# Side-chain changes in an antibody Fv against a Burkholderiaceae phage protein

The site on this bacteriophage protein from Burkholderiaceae posed a mixed chemical problem: aromatic and aliphatic side chains lay among charged residues and exposed loop backbone. A binder had to cover nonpolar surface while accommodating the polar groups around it.

Target sequence: MSYELPRAAKLKKQVESKYIGLDAGRTHKAGKKVKVQRSPAEPGLFIIWFGKTEIAKVPALQLSETIEYIDGRPVL

Starting antibody Fv: VH: QVQLQQWGAGLLKPSETLSLTCAVYGGSISSYAWSWIRQPPGKGLEWIGEISVGVKPNYNPSLKSRVTMSVDTSKNQFSLKVSSVTAADTAVYFCARVLGHSMALDVWGKGTTVTVSS VL: QSVLTQPPSASGTPGQRVSISCSGSSSNIGEMYVWWYQQLPGTAPKLLIFNDNKRPSGVPDRFSGSKSGTSASLAISGLRSEDEADYYCAAFDPVLFAKVFGTGTKVTVL

Co-folded model of the target and the binder:
């Protein structure tokens, strides 16, 4: 099964990111354009990419309150 | 300037556990992420994983079941263990520093040769 | 599983330009940064290029990186005998959630 690229989305609320591999990061406001993928390493988590080096990990149950896809795909 | 010094047992029998340590000089281990990379004789580089203080380690999926990395902040060191070794684990093992904003491996240890007897 | 693919060798005479390709996928090279490492014989790798085309301090400007689509390229202009080494591309792969290295290219100076 082919891997789907991280999908374009916007934040619905403020999210704290971390630089990948570090316990340090930034605050991003609602409306920020991001990319979202299902975590390949941690079942039940989604990864929000802020550019190419910062991420936030979000449980699947919290995803619909956190992001909306730019192409209108439902968050399930 | 940050420098890395690494050491560990160089000769192992099959089924033993590989254990390597990397000491960080000229900087705090808490300021960066740290990685292990290996290179079998005459072959290319393979990323093993990376760790930082306060962050769950990320391991190469092909090795994840056998790999453990740890950080000792009091000694300014990080470590690699690979369990149940076979001849396929024979390689030069490198430790390296990870730059947070680029994820690049910008400082490398000199390498430790590990041989697993057949 | 396919990693980043490089030609096994490349060669040139002193003063020539040599290019090394690195072929990946839409998920790694297409979406993420590419890094290049130089490994002189018997030594540890050294960071040569980061973030597709940036040089660390101390790396001569005759080394340059570029990227197009799912492929990246390292160019060495003004080839010198000290450039004889193995060269590896690398990238983060979001599908594997892991860093991956290219297959490596041995550059020979004739």
């Amino acid at each position: 099964m082919s891997y789907e690229l991280p999908r374009a989305a916007k934040l619905k609320k403020q999210v704290e990111s971390k630089y990948i591999g570090l316990d340090a990061g930034r605050t991003h406001k609602a409306g920020k354009k991001v990319k979202v993928q299902r975590s390949p390493a941690e079942p039940g988590l989604f990864i929000i990419w802020f550019g190419k080096t910062e991420i936030a990990k979000v449980p699947a149950l919290q995803l619909s309150e956190t992001i909306e896809y730019i192409d209108g795909r439902p968050v399930l | 300037q940050v420098q890395l010094q690494q050491w560990g047992a160089g000769l192992l029998k099959p089924s033993e556990t590989l254990s390597l340590t990397c000491a960080v000089y000229g900087g705090s281990i808490s300021s960066y992420a740290w990685s292990w990379i290996r290179q079998p004789p005459g072959k290319g580089l393979e990323w093993i994983g990376e760790i930082s203080v306060g962050v769950k380690p990320n391991y190469n999926p092909s090795l994840k079941s056998r790999v453990t990395m740890s950080v000792d902040t009091s000694k300014n060191q990080f470590s690699l263990k690979v369990s149940s070794v076979t001849a396929a684990d024979t390689a030069v093992y490198f430790c390296a520093r990870v730059l947070g904003h680029s994820m690049a491996l910008d400082v490398w240890g000199k390498g430790t040769t590990v041989t697993v007897s057949s | 599983q396919s990693v980043l693919t490089q030609p096994p060798s490349a060669s040139g005479t002193p003063g020539q330009r040599v290019s090394i390709s690195c072929s990946g996928s839409s998920s790694n090279i297409g979406e993420m940064y590419v890094w290049w490492y130089q490994q002189l014989p018997g030594t540890a790798p050294k960071l040569l290029i980061f973030n597709d085309n940036k040089r660390p301090s101390g790396v001569p400007d005759r080394f340059s990186g570029s990227k197009s689509g799912t492929s990246a390229s390292l160019a060495i202009s003004g080839l010198r005998s000290e450039d004889e080494a193995d060269y590896y591309c690398a990238a983060f792969d979001p599908v594997l959630f892991a860093k991956v290295f290219g297959t490596g290219t041995k550059v020979t100076v004739l």

All structures and rankings came from prediction, and no affinity was measured. Each mutant was made from, and compared with, the best design so far, called the working design. Numbering ran sequentially along each chain rather than following an antibody scheme.

## Mutant 1

Heavy-chain Ser52Phe replaced a CDR-H2 serine that hydrogen-bonded to the backbone of target Gly21. The mutant ranked about level and was set aside. The ring lay against target Gly21, Leu22 and Asp23, so added packing may have offset the lost bond.

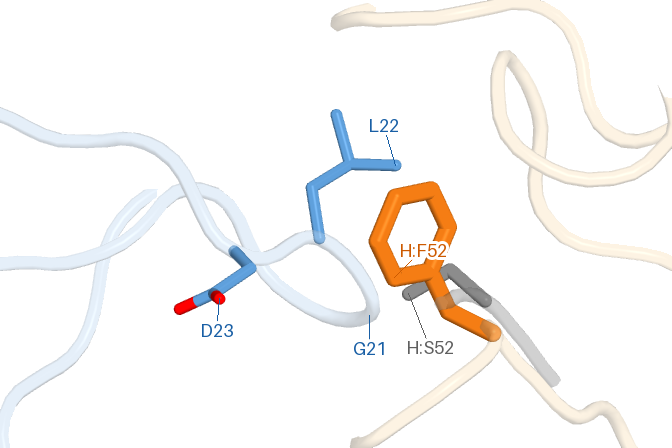
Heavy-chain Ser52Phe, with the old side chain in gray, the new one in orange, and target Gly21, Leu22 and Asp23 in blue. Each close-up shows one of several predicted models, with close polar atoms joined by dashes; the description keeps to bonds found in a majority of the models.

## Mutant 2

Light-chain Phe97Trp enlarged a CDR-L3 ring that touched target Ile20, Pro40 and Ile47. Ranking far higher, this became the working design. Tryptophan kept those partners and also reached target Ala41, Trp49 and Ile55, suggesting that the broader indole filled this hydrophobic patch more completely.

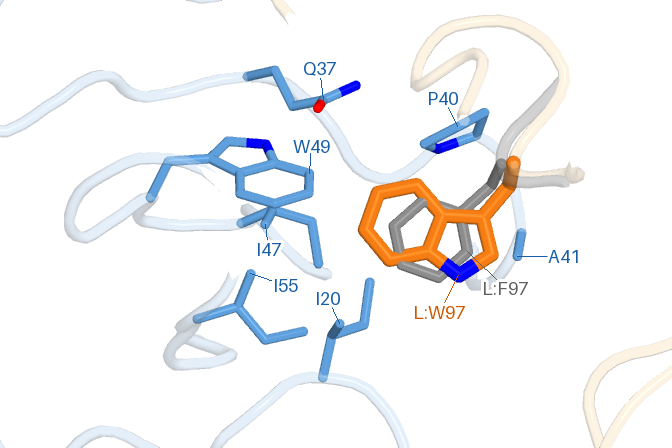
Light-chain Phe97Trp among target Ile20, Pro40, Ala41, Ile47, Trp49 and Ile55.

## Mutant 3

Heavy-chain His101Arg + light-chain Val95Ile altered a CDR-H3 contact with target Tyr19 and a CDR-L3 contact with target Tyr3. The pair ranked higher and was carried forward. Both contacts persisted, and arginine added a backbone hydrogen bond to target Thr53. Either arginine's reach or isoleucine's larger nonpolar surface could have helped.

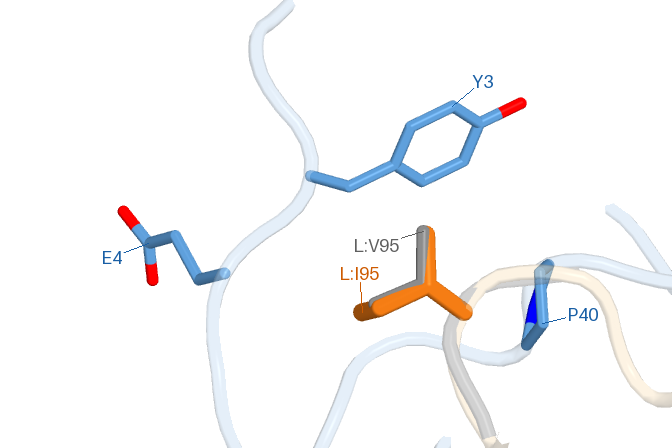
Light-chain Val95Ile beside target Tyr3, Glu4 and Pro40.

## Mutant 4

Heavy-chain Arg101Phe + light-chain Phe92Tyr removed the arginine engaging target Tyr19 and Thr53 and added a hydroxyl to a CDR-L3 ring against target Ile20 and Trp49. The mutant ranked far lower and was dropped. The tyrosine kept both partners, whereas the new phenylalanine only grazed target Tyr19 and Thr53. Poorer CDR-H3 contact was a plausible cause, as was placing a hydroxyl in nonpolar surroundings.

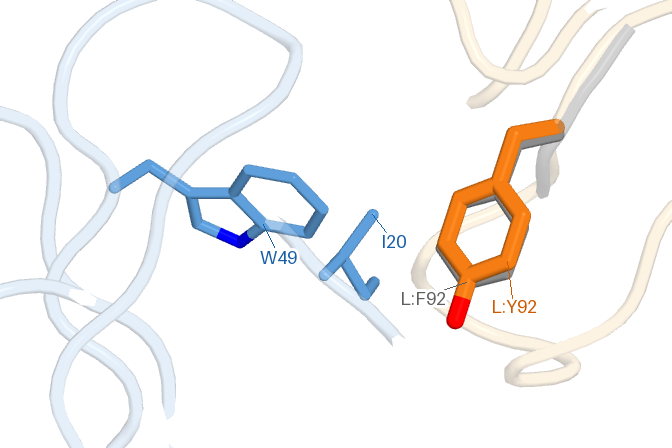
Light-chain Phe92Tyr with target Ile20 and Trp49.

## Mutant 5

Heavy-chain Arg101Leu + Ser102Asp replaced the same arginine and its neighbor, a serine that only brushed target Thr53. This combination ranked far lower and was discarded. Leucine still met target Tyr19 but made no bond to Thr53, and aspartate found no stable partner. Losing arginine's reach or making the loop more negative may have been costly; the effects could not be separated.

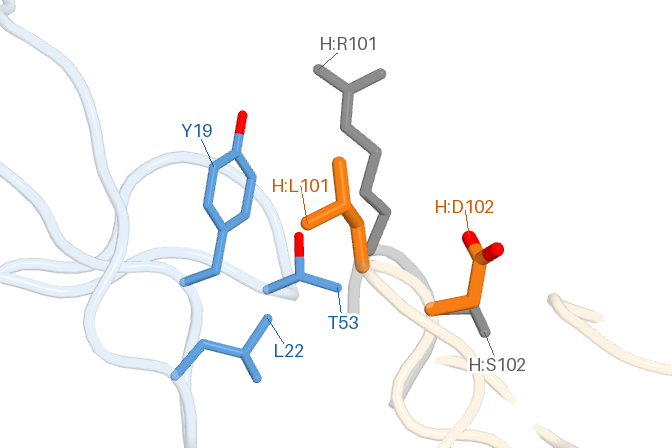
Heavy-chain Arg101Leu + Ser102Asp near target Tyr19, Leu22 and Thr53.

## Mutant 6

Heavy-chain Val55Arg put a charge where a CDR-H2 valine rested on target Gly21, Leu22 and Asp23. The ranking hardly moved, so valine stayed. Arginine formed a salt bridge with target Asp23 and a hydrogen bond to the Leu22 backbone. These gains may have been cancelled by its approach to positively charged target Lys18 and by light-chain Phe92 and Trp97 losing contact with target Ile20.

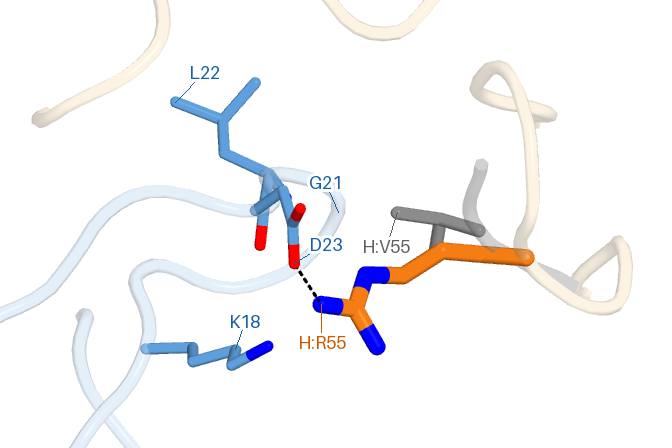
Heavy-chain Val55Arg with target Lys18, Gly21, Leu22 and Asp23.

## Mutant 7

Light-chain Trp97Phe restored the original ring where tryptophan spanned the hydrophobic patch. The reversion ranked far lower and was rejected. Phenylalanine held only target Pro40 and Ile47, and light-chain Phe92 lost target Ile20, supporting the inference that the indole's breadth mattered.

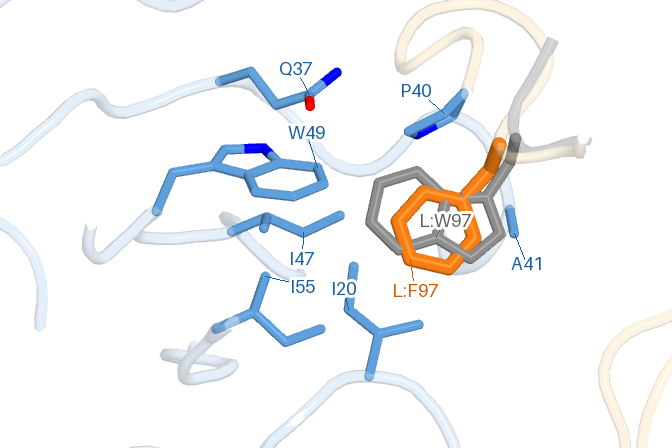
Light-chain Trp97Phe among target Ile20, Pro40, Ile47, Trp49 and Ile55.

## Mutant 8

Light-chain Trp97Leu exchanged the indole on that patch for a branched aliphatic group. With the mutant ranking far lower, tryptophan remained. Leucine touched target Pro40, Ala41 and Ile47 but missed Ile20, Trp49 and Ile55. Hydrophobicity without sufficient size was apparently inadequate.

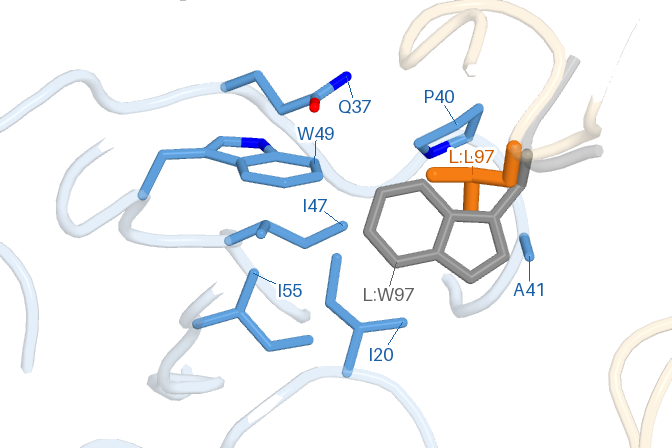
Light-chain Trp97Leu with target Ile20, Pro40, Ala41, Ile47, Trp49 and Ile55.

## Mutant 9

Heavy-chain Ser102Thr + light-chain Trp97Leu changed both the serine skimming target Thr53 and the tryptophan covering the patch. It ranked far lower and was not kept. Threonine made no lasting contact, and leucine reached only target Pro40 and Ile47. Because the leucine alone had caused a large fall, it probably explained this one.

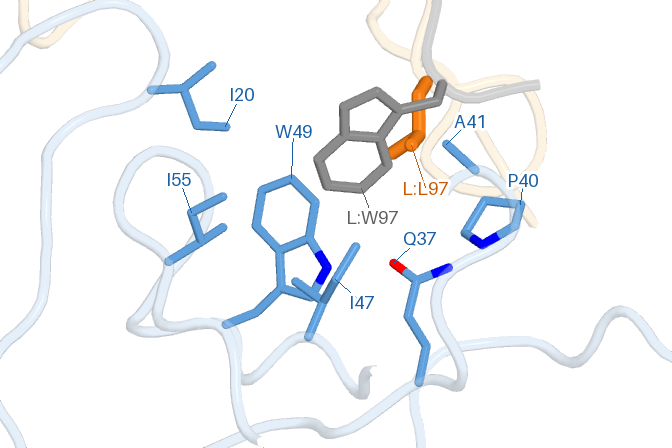
Light-chain Trp97Leu near target Ile20, Pro40, Ile47 and Trp49.

## Mutant 10

Heavy-chain Met103Glu + light-chain Tyr33Glu replaced a CDR-H3 methionine against target Ile20 and Thr53 and a CDR-L1 tyrosine against target Lys52 and Thr53. The result ranked far lower and was abandoned. The Fv could not be placed reliably on the target, leaving its new contacts unknown. Carboxylates are costly to bury, and lost packing may have outweighed any attraction to the lysine.

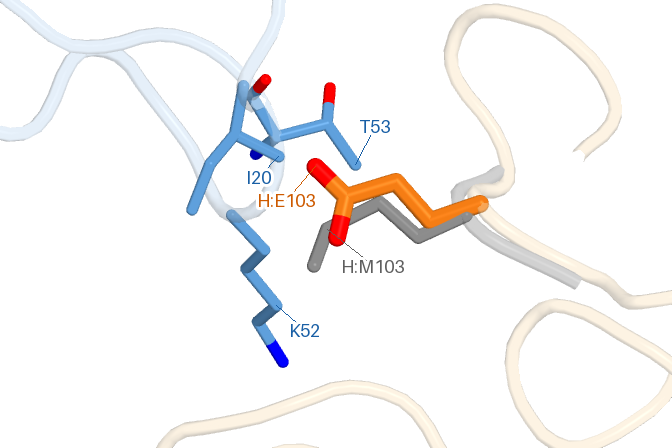
Heavy-chain Met103Glu, superimposed on the working design's pose, with target Ile20, Lys52 and Thr53.

## Mutant 11

Heavy-chain Ala33Ser + light-chain Met32Phe changed a CDR-H1 alanine that scarcely met target Gly21 and Leu22 and a CDR-L1 methionine lying on target Trp49 and Lys52. The mutant ranked lower, and neither change was retained. Serine hydrogen-bonded to the target Gly21 backbone and phenylalanine kept methionine's partners, but light-chain Glu31 lost target Pro6. A rigid ring may have fitted less well, although the contacts did not identify a cause.

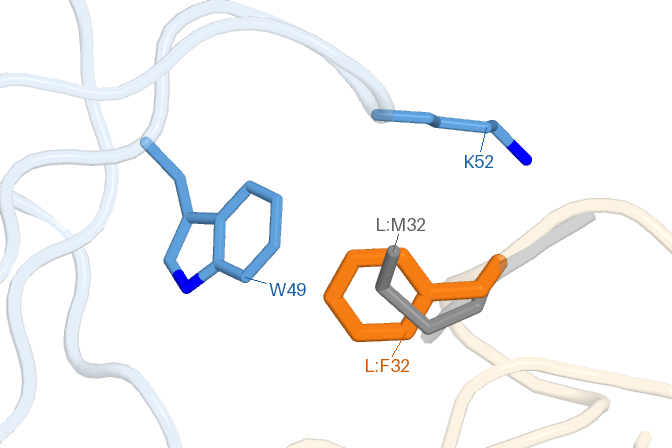
Light-chain Met32Phe beside target Trp49 and Lys52.

## Mutant 12

Heavy-chain Ser102His enlarged the serine at the edge of target Thr53. It ranked about the same, leaving the working design unchanged. Histidine made no consistent contact, suggesting a peripheral position. Light-chain Glu31 again lost target Pro6, so that contact seemed dispensable.

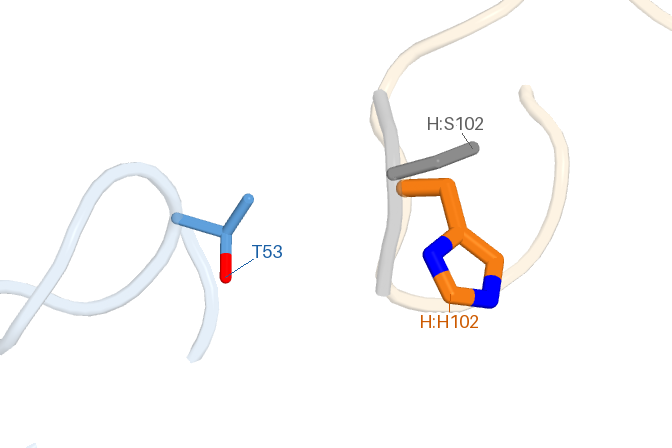
Heavy-chain Ser102His near target Thr53.

## Mutant 13

Light-chain Pro94Ile replaced a CDR-L3 proline that made a backbone hydrogen bond to target Gln37. This mutant ranked higher and became the working design. Isoleucine preserved the bond and settled against target Pro6, Gln37 and Trp49. The added packing probably accounted for the gain, which came even though heavy-chain Arg101 lost its bond to target Thr53.

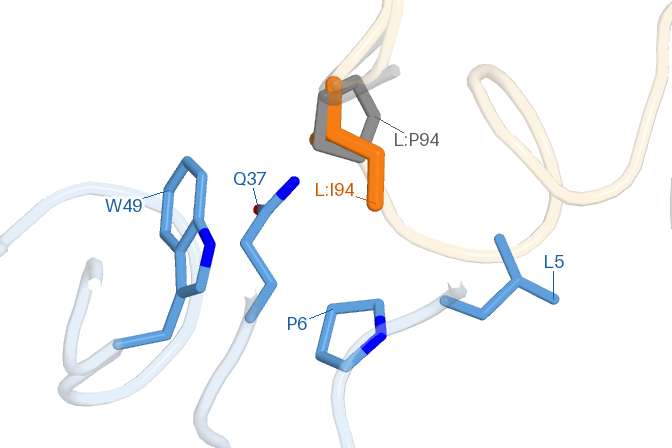
Light-chain Pro94Ile with target Leu5, Pro6, Gln37 and Trp49.

## Mutant 14

Heavy-chain Ala33Val added bulk where alanine lightly touched target Gly21 and Leu22. The ranking held steady, and alanine was kept. Valine made fuller contact with both residues, but extra packing on this loop apparently offered little.

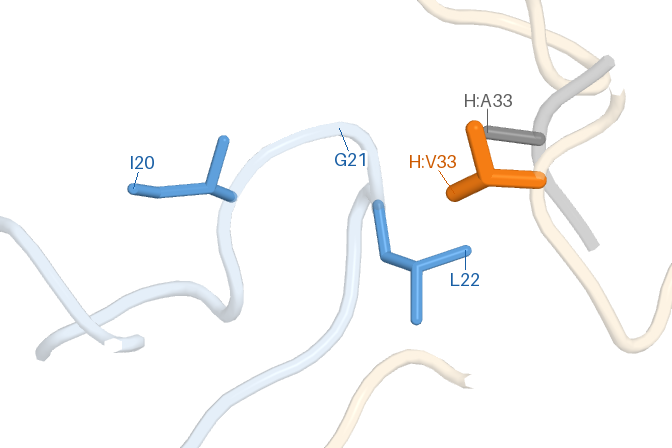
Heavy-chain Ala33Val beside target Ile20, Gly21 and Leu22.

## Mutant 15

Heavy-chain Ser52Gly removed the side chain bonded to the target Gly21 backbone. Ranking roughly even, it was not adopted. Glycine only grazed that residue, while heavy-chain Ala33 gained contact with it. As with phenylalanine here, the serine's bond appeared replaceable.

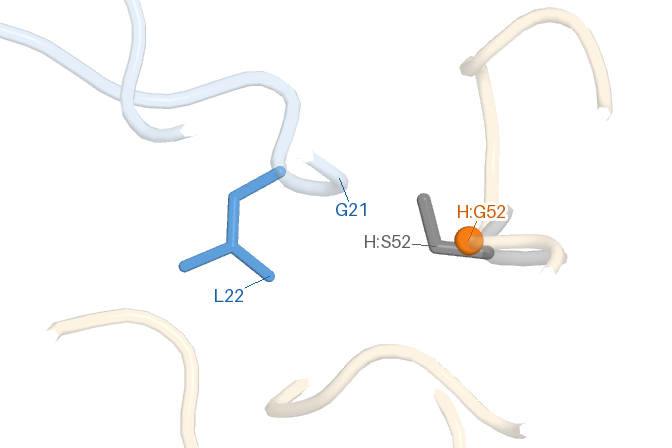
Heavy-chain Ser52Gly near target Gly21 and Leu22.

## Mutant 16

Light-chain Ile94His placed a polar ring where isoleucine contacted target Pro6, Gln37 and Trp49. The mutant ranked lower, so isoleucine stayed. Histidine kept those contacts and added a hydrogen bond to target Gln37, while heavy-chain Arg101 regained its bond to target Thr53. However, light-chain Ser26 lost target Leu5 and light-chain Trp97 lost target Ala41. Those losses and the cost of desolvating histidine may have outweighed the new bonds.

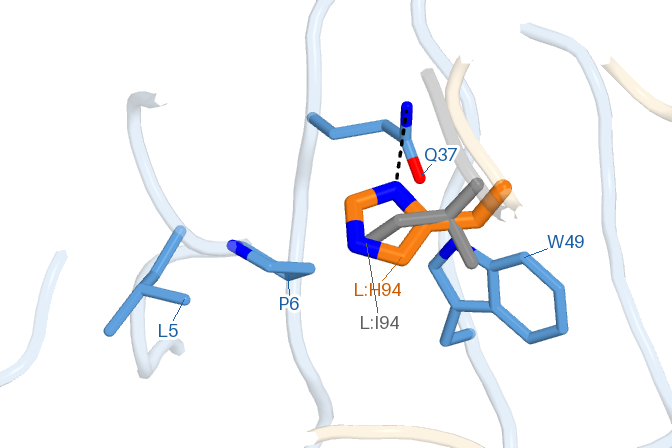
Light-chain Ile94His among target Leu5, Pro6, Gln37 and Trp49.

## Mutant 17

Heavy-chain Val55Trp substituted an indole for the valine on target Gly21, Leu22 and Asp23. It ranked alongside the working design and was not carried forward. Tryptophan contacted target Lys18, Ile20, Gly21 and Ile55 and hydrogen-bonded to the Leu22 backbone. Light-chain Trp97 lost target Ile55 and light-chain Ile94 lost its packing against target Gln37, suggesting that contact had largely been redistributed.

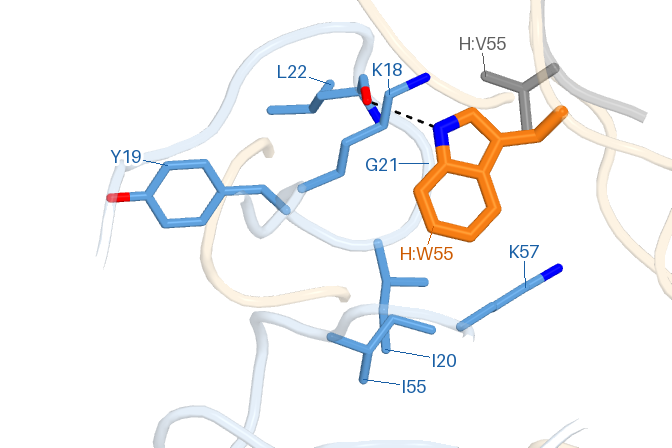
Heavy-chain Val55Trp with target Lys18, Ile20, Gly21, Leu22 and Ile55.

## The best design and what the target favored

Mutant 13 was the best overall, carrying heavy-chain His101Arg and light-chain Pro94Ile + Val95Ile + Phe97Trp. It ranked far higher than the starting Fv, with a confidently predicted interface.

Final sequence: VH: QVQLQQWGAGLLKPSETLSLTCAVYGGSISSYAWSWIRQPPGKGLEWIGEISVGVKPNYNPSLKSRVTMSVDTSKNQFSLKVSSVTAADTAVYFCARVLGRSMALDVWGKGTTVTVSS VL: QSVLTQPPSASGTPGQRVSISCSGSSSNIGEMYVWWYQQLPGTAPKLLIFNDNKRPSGVPDRFSGSKSGTSASLAISGLRSEDEADYYCAAFDIILWAKVFGTGTKVTVL

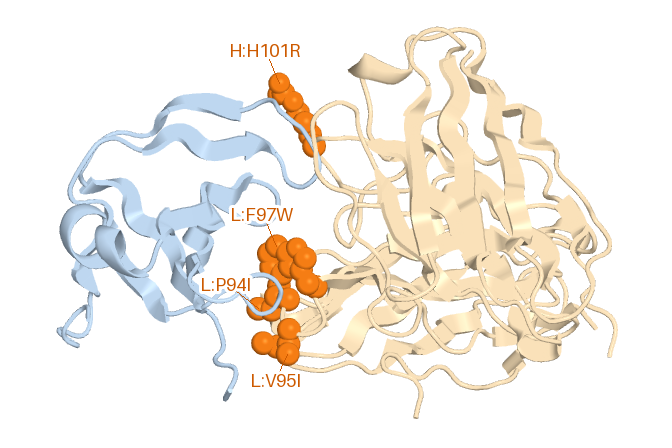
The final complex, with the target in pale blue, the binder in pale orange and side chains differing from the start as orange spheres.

The predictions chiefly favored broad nonpolar contact from CDR-L3. Light-chain position 97 did best with tryptophan spanning target Ile20, Pro40, Ala41, Ile47, Trp49 and Ile55, and light-chain position 94 with isoleucine against target Pro6, Gln37 and Trp49. Heavy-chain Arg101 on target Tyr19 and light-chain Ile95 on target Tyr3 were favored as a pair. Combined changes also argued, less decisively, for keeping the packing residues heavy-chain Met103 and light-chain Met32, Tyr33 and Phe92.

Single changes at heavy-chain positions 33, 52, 55 and 102 made little predicted difference, even when they added contacts. The predictions disfavored smaller side chains at light-chain 97, histidine at light-chain 94, and combinations that removed heavy-chain Arg101 or replaced packing residues with glutamate.